Engineer: The target is the iron-only hydrogenase system regulator from Marinilabilia, possibly just one domain of it. The site looks awkward. Helix faces and the loop after them offer acidic and basic side chains almost side by side, with only small greasy patches between. A binder has to pair each charge with its opposite and still bury something oily. What are we working from?

Analyst: Two sequences, the binder being an antibody Fv with a heavy and a light chain. Residues are numbered sequentially along each chain, not by an antibody scheme.

Target: MAKINEHIIGIHVEDRFDEAQQVQEILTRYGCSIKTRLGLHNTNGNNCSQGGIIILQLIPDNEKAQLLINAMKKLEGVEVKEMVF

Starting design: VH: DVQLQESGPSLVKPSQTLSLTCSVTGDSKSKRFWSWIRKFPGNRLEYMGYVNNSRYPYYNPSLKSRISITRDTSKNQYYLDLNSVTTEDTATYYCANITLKYWGQGTLVTVSA VL: DIVLTQSPATLSVTPGNSVSLSCRASQSVSFMLHWYQQKSHESPRLLIKYGKTLASGIPSRFRGRGRGTRFRLSINSVETEDFGMYFCQQALGESDTFGGGTKLEIK

A model of the two together, with the target as the first chain:
């Protein structure tokens, strides 16, 4: 049985601000399951966009990390991809 | 537009495995995830679980030892297997997407000797 | 598991009147609560998502409100097509759960 040593997810958020607020609320609720957070966004013009990609390093084999993923997948306009090592 | 249809036997004997198929049409994106839900007599709904592109399907803990949800991407089909059924598993079974926006028509499965 | 308690179990109403249905969660589900309508021999139909957002194609006489543990679904000026079962569903906990339903029937 392969052991999960690293659990990394990518969260793609469409450029609609309503989904970004919902994503932030979920991140805050499950913040204790997040080891590292990195945001990737476009910085064209005068405003920083909240849309784009968020990369999370999660605690591996963690129940709250899985709840975070489940909640994100249930948001319209949000796509989640996972990498496990 | 996405359409879902459940298929499988309408009668299953106790101790057998209930096996259902969800056929999906109109989905141009293979990244969608599909759930199974059942409705008991008396209008109680139970979320059974889902399968996704990761290797970690989710199953309702109350069914965890008996349930398997799998997919065949070449056929755009998703499968429910529920082992060791009893009369308490008599219900209408639905497939739906993970956000429960698109639902199949439902199929009644009766578990009876 | 998060238990959703719907009240009343049955609500009788004359078409044209307004009604309000309640869903109470045993612990906070934040905004992750949805409402469904199910008529006899039909699949559930999504009405309200995220506590208050009207789903596509749903008439504006439906309104959702609430957050946390207390949610309500209102139907302004009930029409004959509105009779049937109404369910709340939470999508935050370890497993999605549904309320027991409210039957809306003609008086």
């Amino acid at each position: 049985m392969a052991k999960i040593n690293e659990h990394i997810i990518g969260i793609h958020v469409e450029d609609r601000f309503d989904e970004a607020q919902q994503v932030q609320e979920i991140l805050t609720r499950y913040g204790c399951s997040i080891k590292t957070r990195l945001g990737l966004h476009n910085t064209n013009g005068n405003n920083c966009s909240q849309g784009g990609i968020i990369i999370l390093q999660l605690i591996p084999d963690n129940e709250k990390a899985q709840l975070l993923i489940n909640a994100m997948k249930k948001l319209e306009g949000v796509e989640v991809k996972e990498m496990v090592f | 537009d996405v359409q879902l249809q459940e298929s499988g036997p309408s009668l299953v004997k106790p101790s057998q495995t209930l096996s259902l198929t969800c056929s999906v049409t109109g989905d141009s994106k293979s990244k969608r995830f599909w759930s199974w839900i059942r409705k008991f007599p008396g209008n109680r709904l139970e979320y059974m679980g889902y399968v996704n592109n990761s290797r970690y399907p989710y199953y309702n803990p109350s069914l965890k030892s008996r349930i398997s949800i799998t997919r065949d991407t070449s056929k755009n089909q998703y499968y429910l297997d529920l082992n060791s059924v009893t009369t308490e598993d008599t219900a209408t079974y639905y497939c739906a997407n993970i956000t429960l926006k698109y639902w199949g028509q439902g199929t009644l499965v009766t578990v009876s000797a | 598991d998060i238990v959703l308690t719907q009240s009343p179990a049955t609500l009788s109403v004359t078409p044209g009147n307004s009604v309000s249905l309640s869903c109470r969660a045993s612990q906070s589900v934040s905004f992750m609560l949805h409402w469904y309508q199910q008529k006899s021999h039909e699949s559930p139909r999504l009405l309200i998502k995220y506590g208050k957002t009207l789903a596509s194609g749903i008439p504006s006489r439906f309104r959702g409100r609430g957050r946390g543990t207390r949610f309500r679904l209102s139907i302004n000026s009930v029409e004959t097509e509105d009779f049937g079962m109404y369910f709340c569903q939470q999508a935050l906990g370890e497993s999605d759960t549904f309320g027991g339903g409210t039957k809306l029937e003609i008086k």

Analyst: Nothing here is measured: the structures are modelled, and each verdict on binding comes from a computed score for the interface. The site is built from target Gln22, Glu25, Ile26, Arg29 and Tyr30 on one helical stretch, Glu63, Leu67, Asn70, Ala71, Lys73 and Lys74 on another, and Leu75 and Glu76 in the loop that follows. Each candidate starts from the working design, which changes only when a candidate scores above it.

Engineer: Begin with light Y50Q, in CDR-L2. It trades an aromatic ring for a smaller, polar amide.

Analyst: Predicted binding is reduced, so the starting design remains the working design. There, light Tyr50 packs against target Leu75 and its side chain hydrogen-bonds to the backbone of target Glu76. With Gln50 the model settles on no placement it trusts, so the new contacts can't be read. Gln is polar too, so the likely loss is the aromatic surface against Leu75.

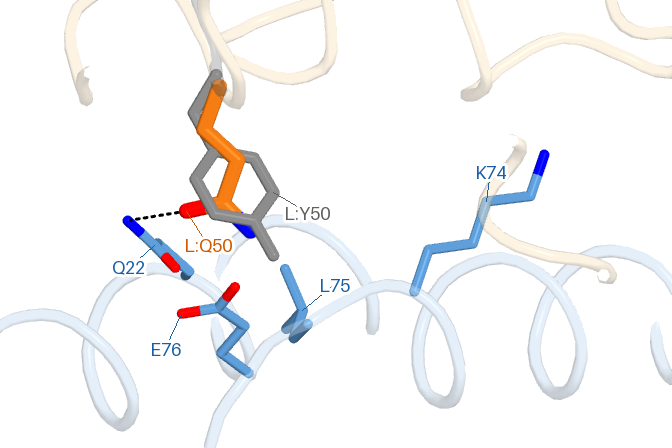
Light Y50Q with target Gln22, Lys74, Leu75 and Glu76; the old side chain is gray, the new one orange and the target blue. Only one of the repeated predictions is pictured each time, with dashes for its possible hydrogen bonds; the discussion ignores those that don't recur across predictions.

Engineer: Next, heavy S54D in CDR-H2, which puts a negative charge where there was a small hydroxyl.

Analyst: Predicted binding is unchanged, and the working design stays. Heavy Ser54 only grazes target Lys73 and Glu82, and Asp54 finds no lasting partner. A charge that meets nothing probably has little to add.

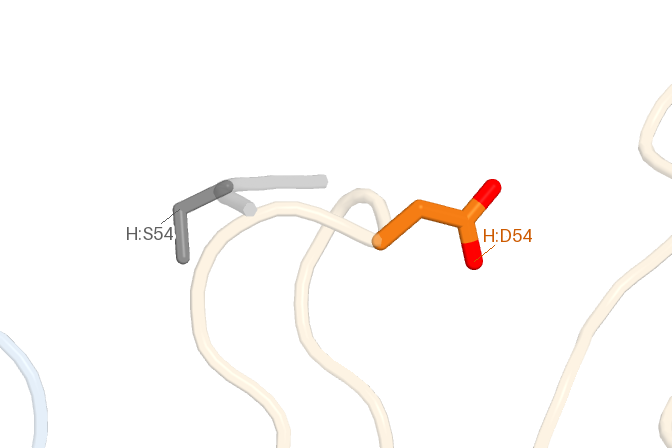
Heavy S54D, with the old binder laid onto the new pose; no target residue is close enough to be drawn.

Engineer: Light S28V, in CDR-L1, replaces a small polar side chain with a small greasy one.

Analyst: This substitution scores below the working design, which is kept. Light Ser28 has just a glancing contact with target Arg29, and the Val28 model is too uncertain to show what replaces it. An oily side chain may suit the surroundings of a charged Arg poorly, but the contacts don't settle it.

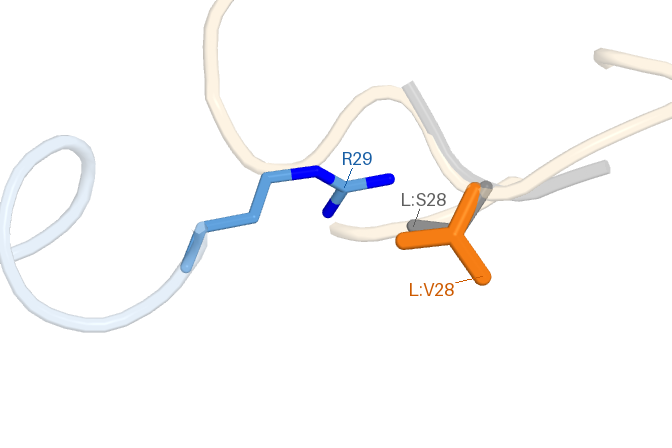
Light S28V beside target Arg29.

Engineer: Light D96V, in CDR-L3, swaps an acid for a hydrophobic side chain.

Analyst: It is computed to be unfavorable, and the working design holds. Light Asp96 forms a salt bridge with target Lys74. Val carries no charge and can't make that pairing, which probably accounts for the drop, although the variant's own pose is not reliable enough to inspect.

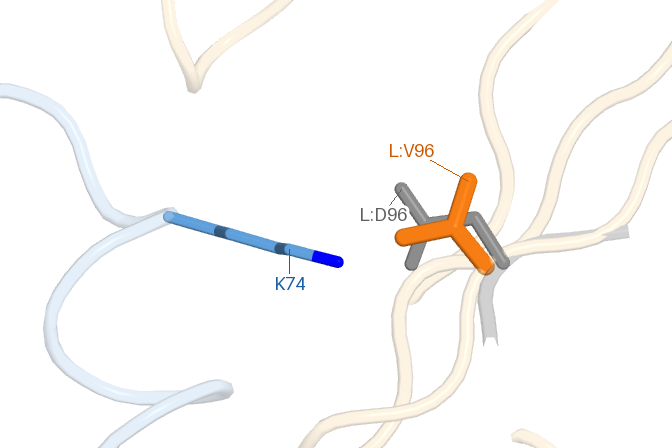
Light D96V, with the variant laid onto the earlier design's pose, near target Lys74.

Engineer: Heavy K31R in CDR-H1 keeps the positive charge and changes the group that carries it.

Analyst: Predicted binding is unchanged, so nothing is carried forward. Heavy Lys31 forms a salt bridge with target Glu79. In the new model Arg31 has lost that partner and lies near target Lys81, a like charge. That looks unhelpful, yet the score hardly notices, so this contact may matter little.

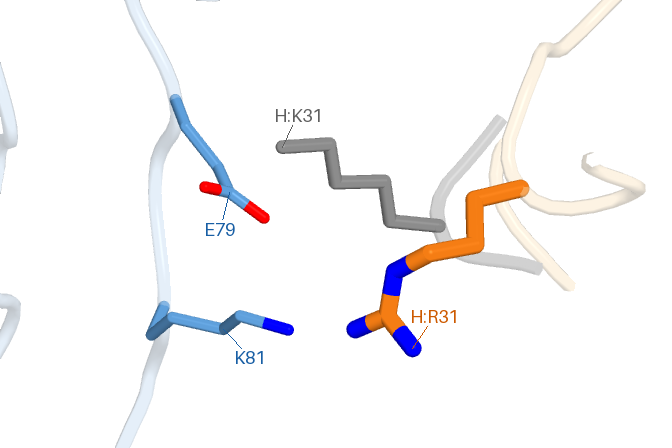
Heavy K31R with target Glu79 and Lys81.

Engineer: Light G93N, in CDR-L3, adds a polar side chain where there was none.

Analyst: The candidate scores below the working design, which stays in place. Light Gly93 has no steady contact with the target, and Asn93 gives no dependable pose. The contacts don't explain the result. Gly is unusually flexible, so the loop may simply tolerate a side chain badly here.

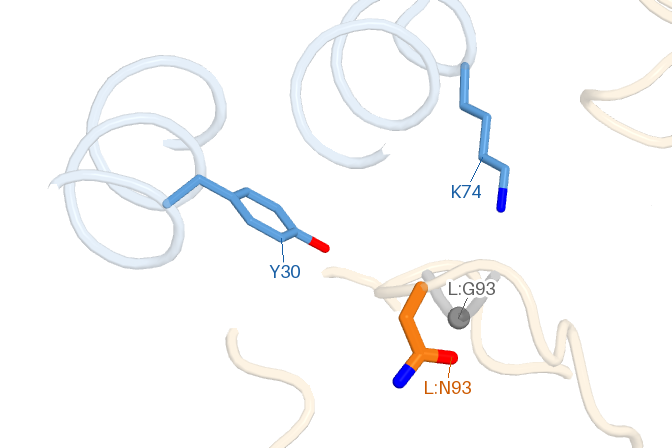
Light G93N with target Tyr30 and Lys74.

Engineer: Back to light position 50 with Y50L, which is greasy but not aromatic and has no hydroxyl.

Analyst: Reduced predicted binding again, and the working design is untouched. Leu could in principle still pack on target Leu75, but its side chain can't hydrogen-bond to the backbone of target Glu76 as Tyr50 does. Taken with Y50Q, this suggests that neither polarity nor grease alone replaces Tyr. The Leu50 pose itself is uncertain.

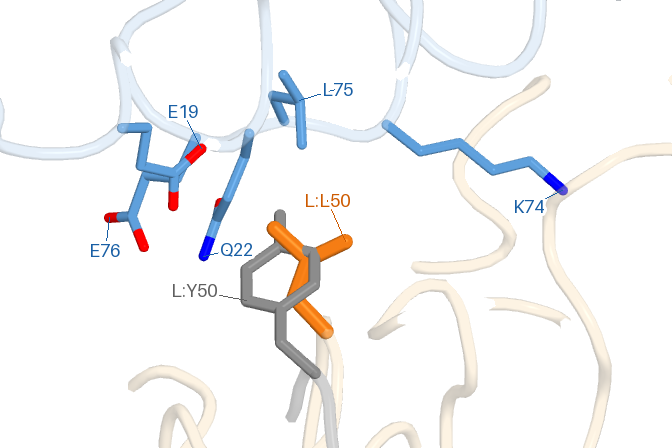
Light Y50L with target Glu19, Gln22, Lys74, Leu75 and Glu76.

Engineer: Now three together: heavy R55Y + heavy Y56N + light L92I. The first two are in CDR-H2, the third in CDR-L3.

Analyst: Predicted binding comes out unchanged, and the working design remains. Heavy Arg55 and Tyr56 both pack on target Ile4. After the substitutions, Tyr55 packs on target Glu82 instead and Asn56 touches nothing steadily. Light Ile92 keeps what Leu92 had: packing on target Arg29 and a hydrogen bond from its own backbone to target Tyr30. The CDR-H2 contacts at this edge may count for little, though a joint trial can't rule out effects that cancel.

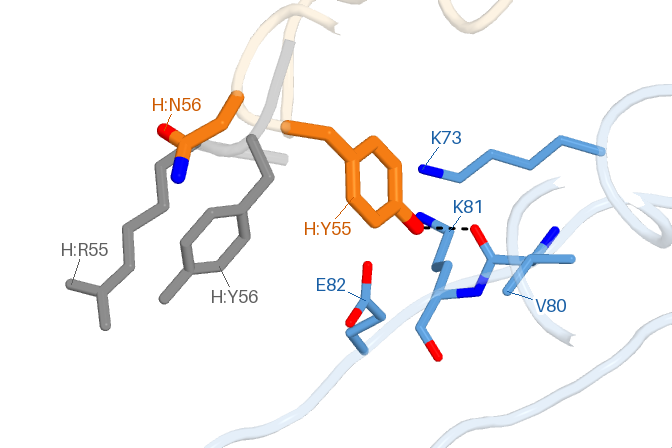
Heavy R55Y and Y56N, with the old binder laid onto the new pose, near target Lys73, Val80, Lys81 and Glu82.

Engineer: Heavy N52D, also in CDR-H2, turns a neutral amide into an acid of similar size.

Analyst: Predicted binding is improved, and this candidate becomes the working design. Heavy Asn52 only brushes target Lys73, whereas Asp52 forms a salt bridge with it. Opposite charges meeting is the likeliest reason. Elsewhere, light Gln27 also gains a hydrogen bond to target Arg29.

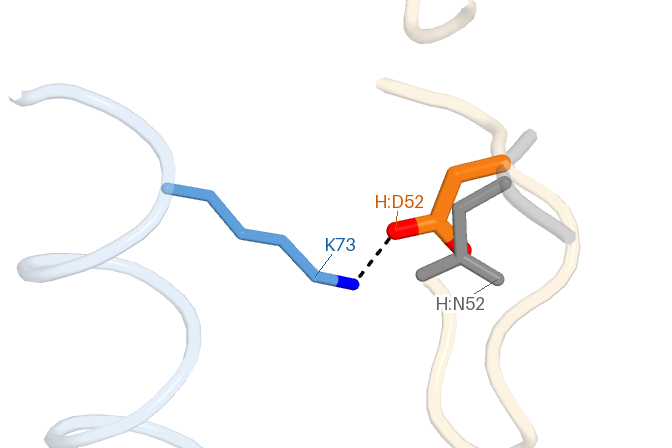
Heavy N52D with target Lys73.

Engineer: On top of N52D comes heavy K101R, in CDR-H3. The charge stays positive, but the head group is larger.

Analyst: It scores above the working design and replaces it. Heavy Lys101 has only slight contact with target Glu76, while Arg101 makes a salt bridge with it, a plausible source of the gain. The rest of the interface moves too: heavy Lys31 is again paired with target Glu79, while heavy Tyr50, Arg55 and Tyr56 lose packing on target Asn70, Ile4 and Gln66. Those losses evidently don't outweigh the benefit in the prediction.

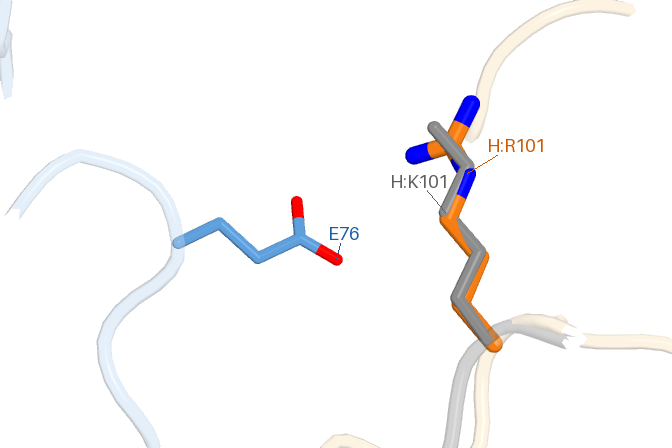
Heavy K101R with target Glu76.

Engineer: Three light-chain substitutions follow: S28T + Y50R + L92F. One adds a methyl group, one a positive charge, one an aromatic ring.

Analyst: Predicted binding is strongly reduced, and the working design stands. By now light Tyr50 packs on target Gln22 and Leu75, and its side chain hydrogen-bonds to the backbone of target Lys74 and Glu76. Leu92 packs on target Arg29 and holds target Tyr30 through its own backbone, while Ser28 adds little. None of the three new residues has a trustworthy pose. Losing Tyr50 fits the earlier failures at that position, but the trial can't divide the blame.

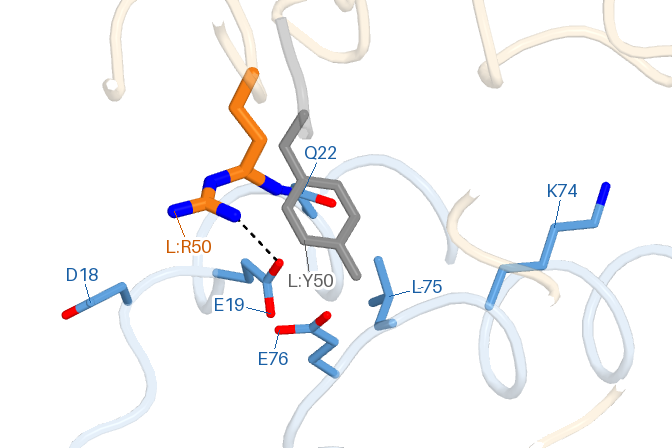
Light Y50R with target Asp18, Glu19, Gln22, Lys74, Leu75 and Glu76.

Engineer: Light S30K, in CDR-L1, exchanges a small hydroxyl for a long positive side chain.

Analyst: This one is computed to be very unfavorable, so it is dropped. Light Ser30 packs on target Glu25 and hydrogen-bonds to it. A Lys might be expected to like that acid, but target Arg29 is close by and would repel it, which may be the trouble. The Lys30 pose is too doubtful to confirm this.

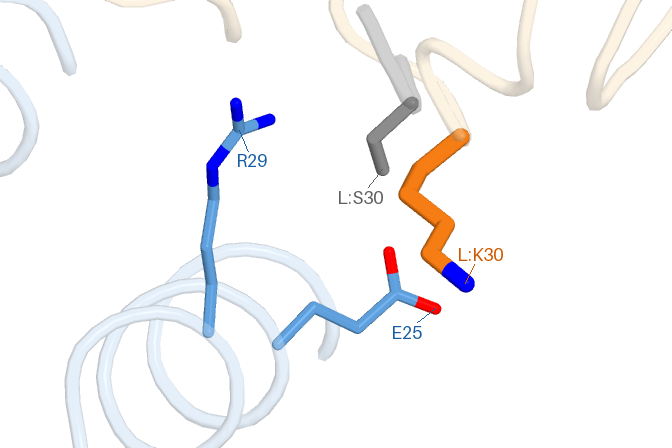
Light S30K with target Glu25 and Arg29.

Engineer: The next candidate combines heavy I98L + heavy T99V + light S30L. It reshapes a greasy residue in CDR-H3, makes its neighbor greasier, and puts a hydrophobic side chain in CDR-L1.

Analyst: Predicted binding is improved, and all three substitutions enter the working design. Heavy Ile98 packs on target Lys74, and Thr99 on Lys74 and Glu76; Leu98 and Val99 both pack on Glu76. Light Leu30 gives up Ser30's contacts with target Glu25 and packs on target Arg29, while light Phe31 gains packing on target Ile26. Some contacts go: heavy Lys31 with target Glu79, heavy Tyr50's hydrogen bond to target Asn70, and light Leu92's packing on Arg29. More hydrophobic contact may be what helps, but no one substitution can be credited.

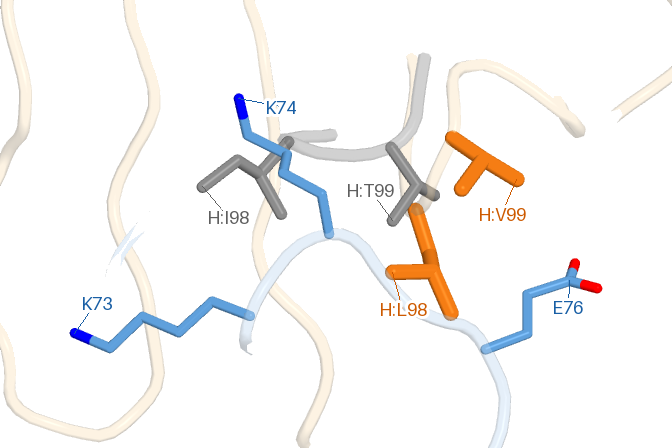
Heavy I98L and T99V with target Lys73, Lys74 and Glu76.

Engineer: Another triple: heavy D52S + heavy L98F + light L30Y. It removes an acid and brings in two aromatic rings.

Analyst: It scores far below the working design, which is retained. Heavy Asp52 holds target Lys73 by a salt bridge that Ser can't form, so losing that charge is a reasonable suspect. Leu98 packs on target Glu76 and light Leu30 on target Arg29, and whether the bulkier rings could do the same is unknown, because no reliable pose emerges. The three effects can't be separated.

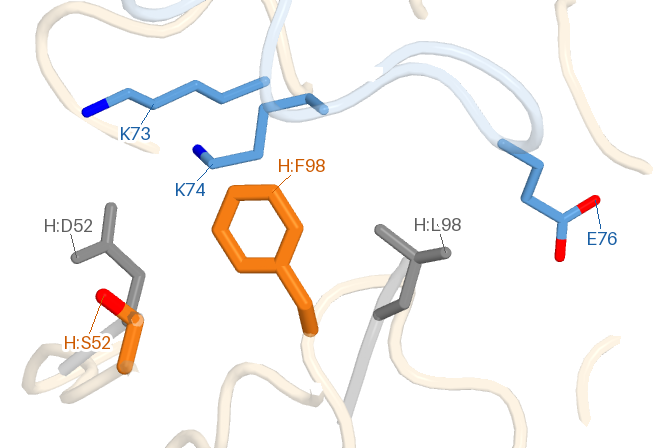
Heavy D52S and L98F, with the variant laid onto the earlier design's pose, near target Lys73, Lys74 and Glu76.

Engineer: Light E94D, in CDR-L3, shortens an acid by one carbon.

Analyst: Predicted binding is unchanged, and the working design carries on as it was. Both Glu94 and Asp94 sit near target Glu63, like charge facing like, so shortening the side chain doesn't cure the mismatch. The new model does gain hydrogen bonds from heavy Tyr50 to target Asn70, from heavy Ser54 to target Lys73, and from light Leu92's backbone to target Tyr30. Why these bring no benefit isn't clear from the contacts.

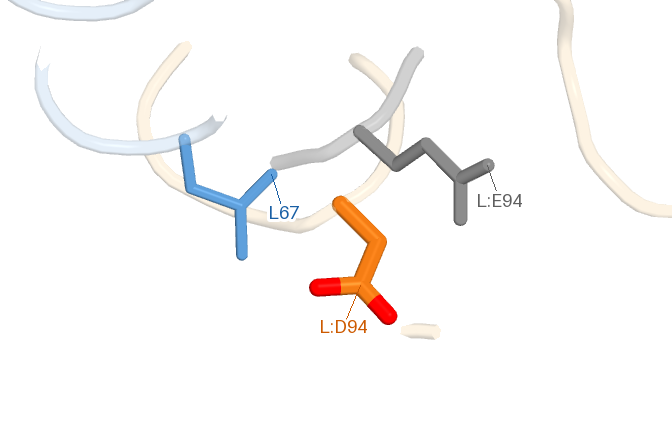
Light E94D with target Leu67.

Engineer: Heavy F33T + heavy D52F + light Y50D touches CDR-H1, CDR-H2 and CDR-L2 at once. Two aromatics go, and one arrives in place of an acid.

Analyst: The combination is predicted to bind less well, and the working design survives. Heavy Phe33 packs on target Lys73 and Lys74; Thr33 has no steady contact. Phe52 packs on target Asn70 and Lys73 but gives up Asp52's salt bridge to Lys73. Light Asp50 merely grazes target Gln22, losing Tyr50's packing and hydrogen bonds. The binder also shifts: light Met32 leaves target Leu75 and light Lys49 loses its salt bridge to target Glu76, while heavy Arg55 and Tyr56 pick up contacts with target Ala2, Ile4 and Gln66. Losing several central contacts together probably costs more than those gains return, with no single culprit identifiable.

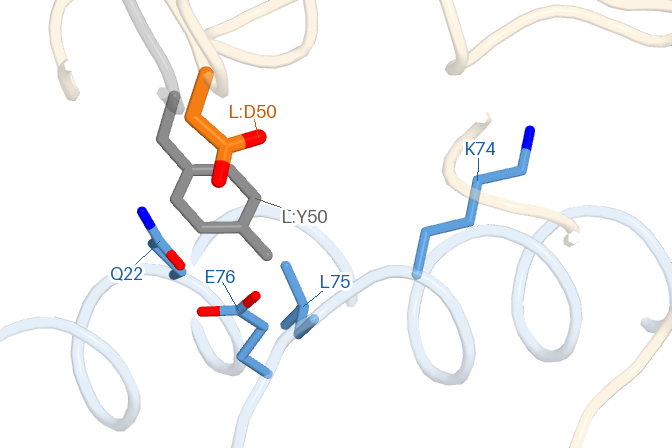
Light Y50D with target Gln22, Lys74, Leu75 and Glu76.

Engineer: Heavy S54D comes round again, this time in the current working design.

Analyst: Unchanged once more, so Ser54 stays. The contacts differ from the first attempt, since Asp54 now forms a salt bridge with target Lys81 where Ser54 touches nothing steadily. A new charge pair needn't raise the score; perhaps this one sits too near the edge to matter.

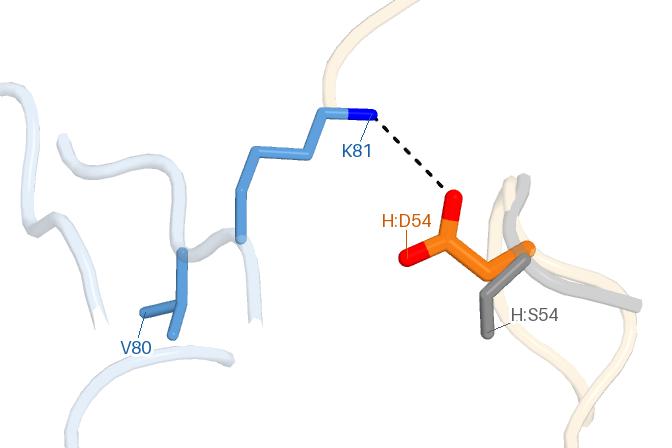
Heavy S54D with target Val80 and Lys81.

Engineer: And light L30E, in CDR-L1, which replaces a greasy side chain with an acid?

Analyst: Predicted binding is reduced, and the working design keeps Leu30. Glu30 still packs on target Arg29 and even forms a salt bridge with it, but it also lies close to target Glu25, another acid. That repulsion may cancel the benefit. Alongside S30K, it suggests that a charge of either sign meets a like charge here.

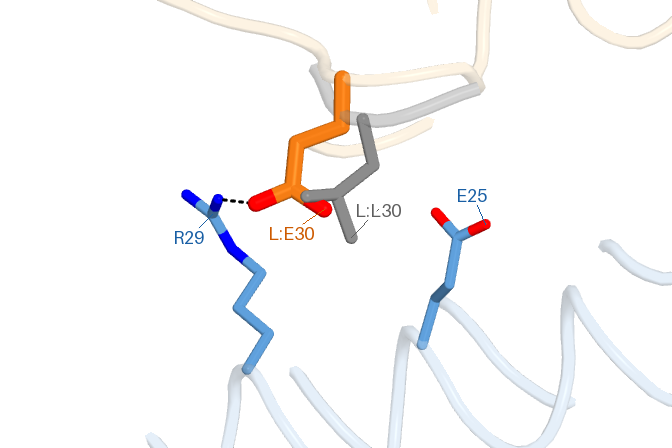
Light L30E with target Glu25 and Arg29.

Engineer: Which design comes out on top, then?

Analyst: The one carrying heavy N52D + I98L + T99V + K101R and light S30L. It is predicted to bind far better than the starting design, though its modelled interface earns only moderate confidence and real binding is unknown.

Final design: VH: DVQLQESGPSLVKPSQTLSLTCSVTGDSKSKRFWSWIRKFPGNRLEYMGYVDNSRYPYYNPSLKSRISITRDTSKNQYYLDLNSVTTEDTATYYCANLVLRYWGQGTLVTVSA VL: DIVLTQSPATLSVTPGNSVSLSCRASQSVLFMLHWYQQKSHESPRLLIKYGKTLASGIPSRFRGRGRGTRFRLSINSVETEDFGMYFCQQALGESDTFGGGTKLEIK

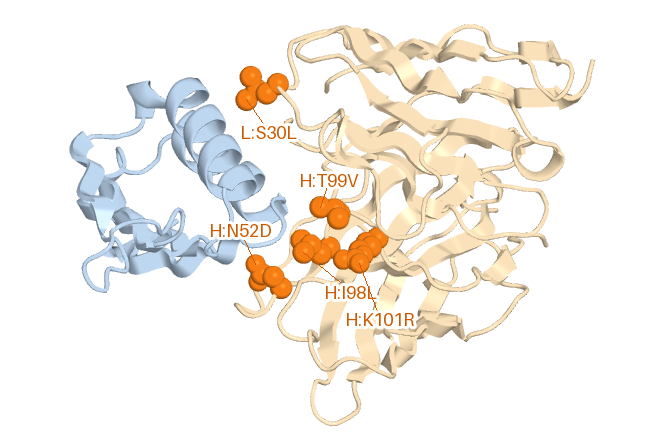
The whole final complex, target pale blue and binder pale orange, with the side chains that differ from the start shown as orange spheres.

Engineer: So what does this target want from a binder?

Analyst: The predictions favor opposite charges at the central lysines and at Glu76. An acid at heavy position 52 answers target Lys73, with the clearest evidence from N52D alone. An acid at light 96 answers Lys74, and an Arg at heavy 101 answers Glu76, where Lys does less well. Light Lys49 also pairs with Glu76, and light Arg67 with Glu25, though neither was varied.

Engineer: And between the charges?

Analyst: Keep Tyr at light 50. Gln and Leu each score lower there on their own, and Arg and Asp appear only in combinations that lose. It appears to need both the ring against target Leu75 and the side-chain hydrogen bonds to the backbone of Lys74 and Glu76. Light Phe31 and Met32 cover the greasy patch around Ile26, Ala71 and Leu75, and heavy Phe33 packs on the two lysines. Medium-sized hydrophobic side chains are favored at heavy 98 and 99 and light 30, but they arrived together, so their separate worth is open.

Engineer: What should be avoided?

Analyst: A charge of either sign at light 30, between target Glu25 and Arg29; loss of the acid at light 96; Val at light 28; and a side chain such as Asn at light Gly93, even though the contacts don't say why. Large aromatics at heavy 98 and light 30 are suspect but not proven, having failed only in company. Effort is probably better spent away from heavy 31 and 54 and light 94, where the substitutions tried leave the prediction level, and perhaps from heavy 55 and 56 as well. The broad lesson is that a new charge pair is favored at the center of this site, while one at its edge may change nothing.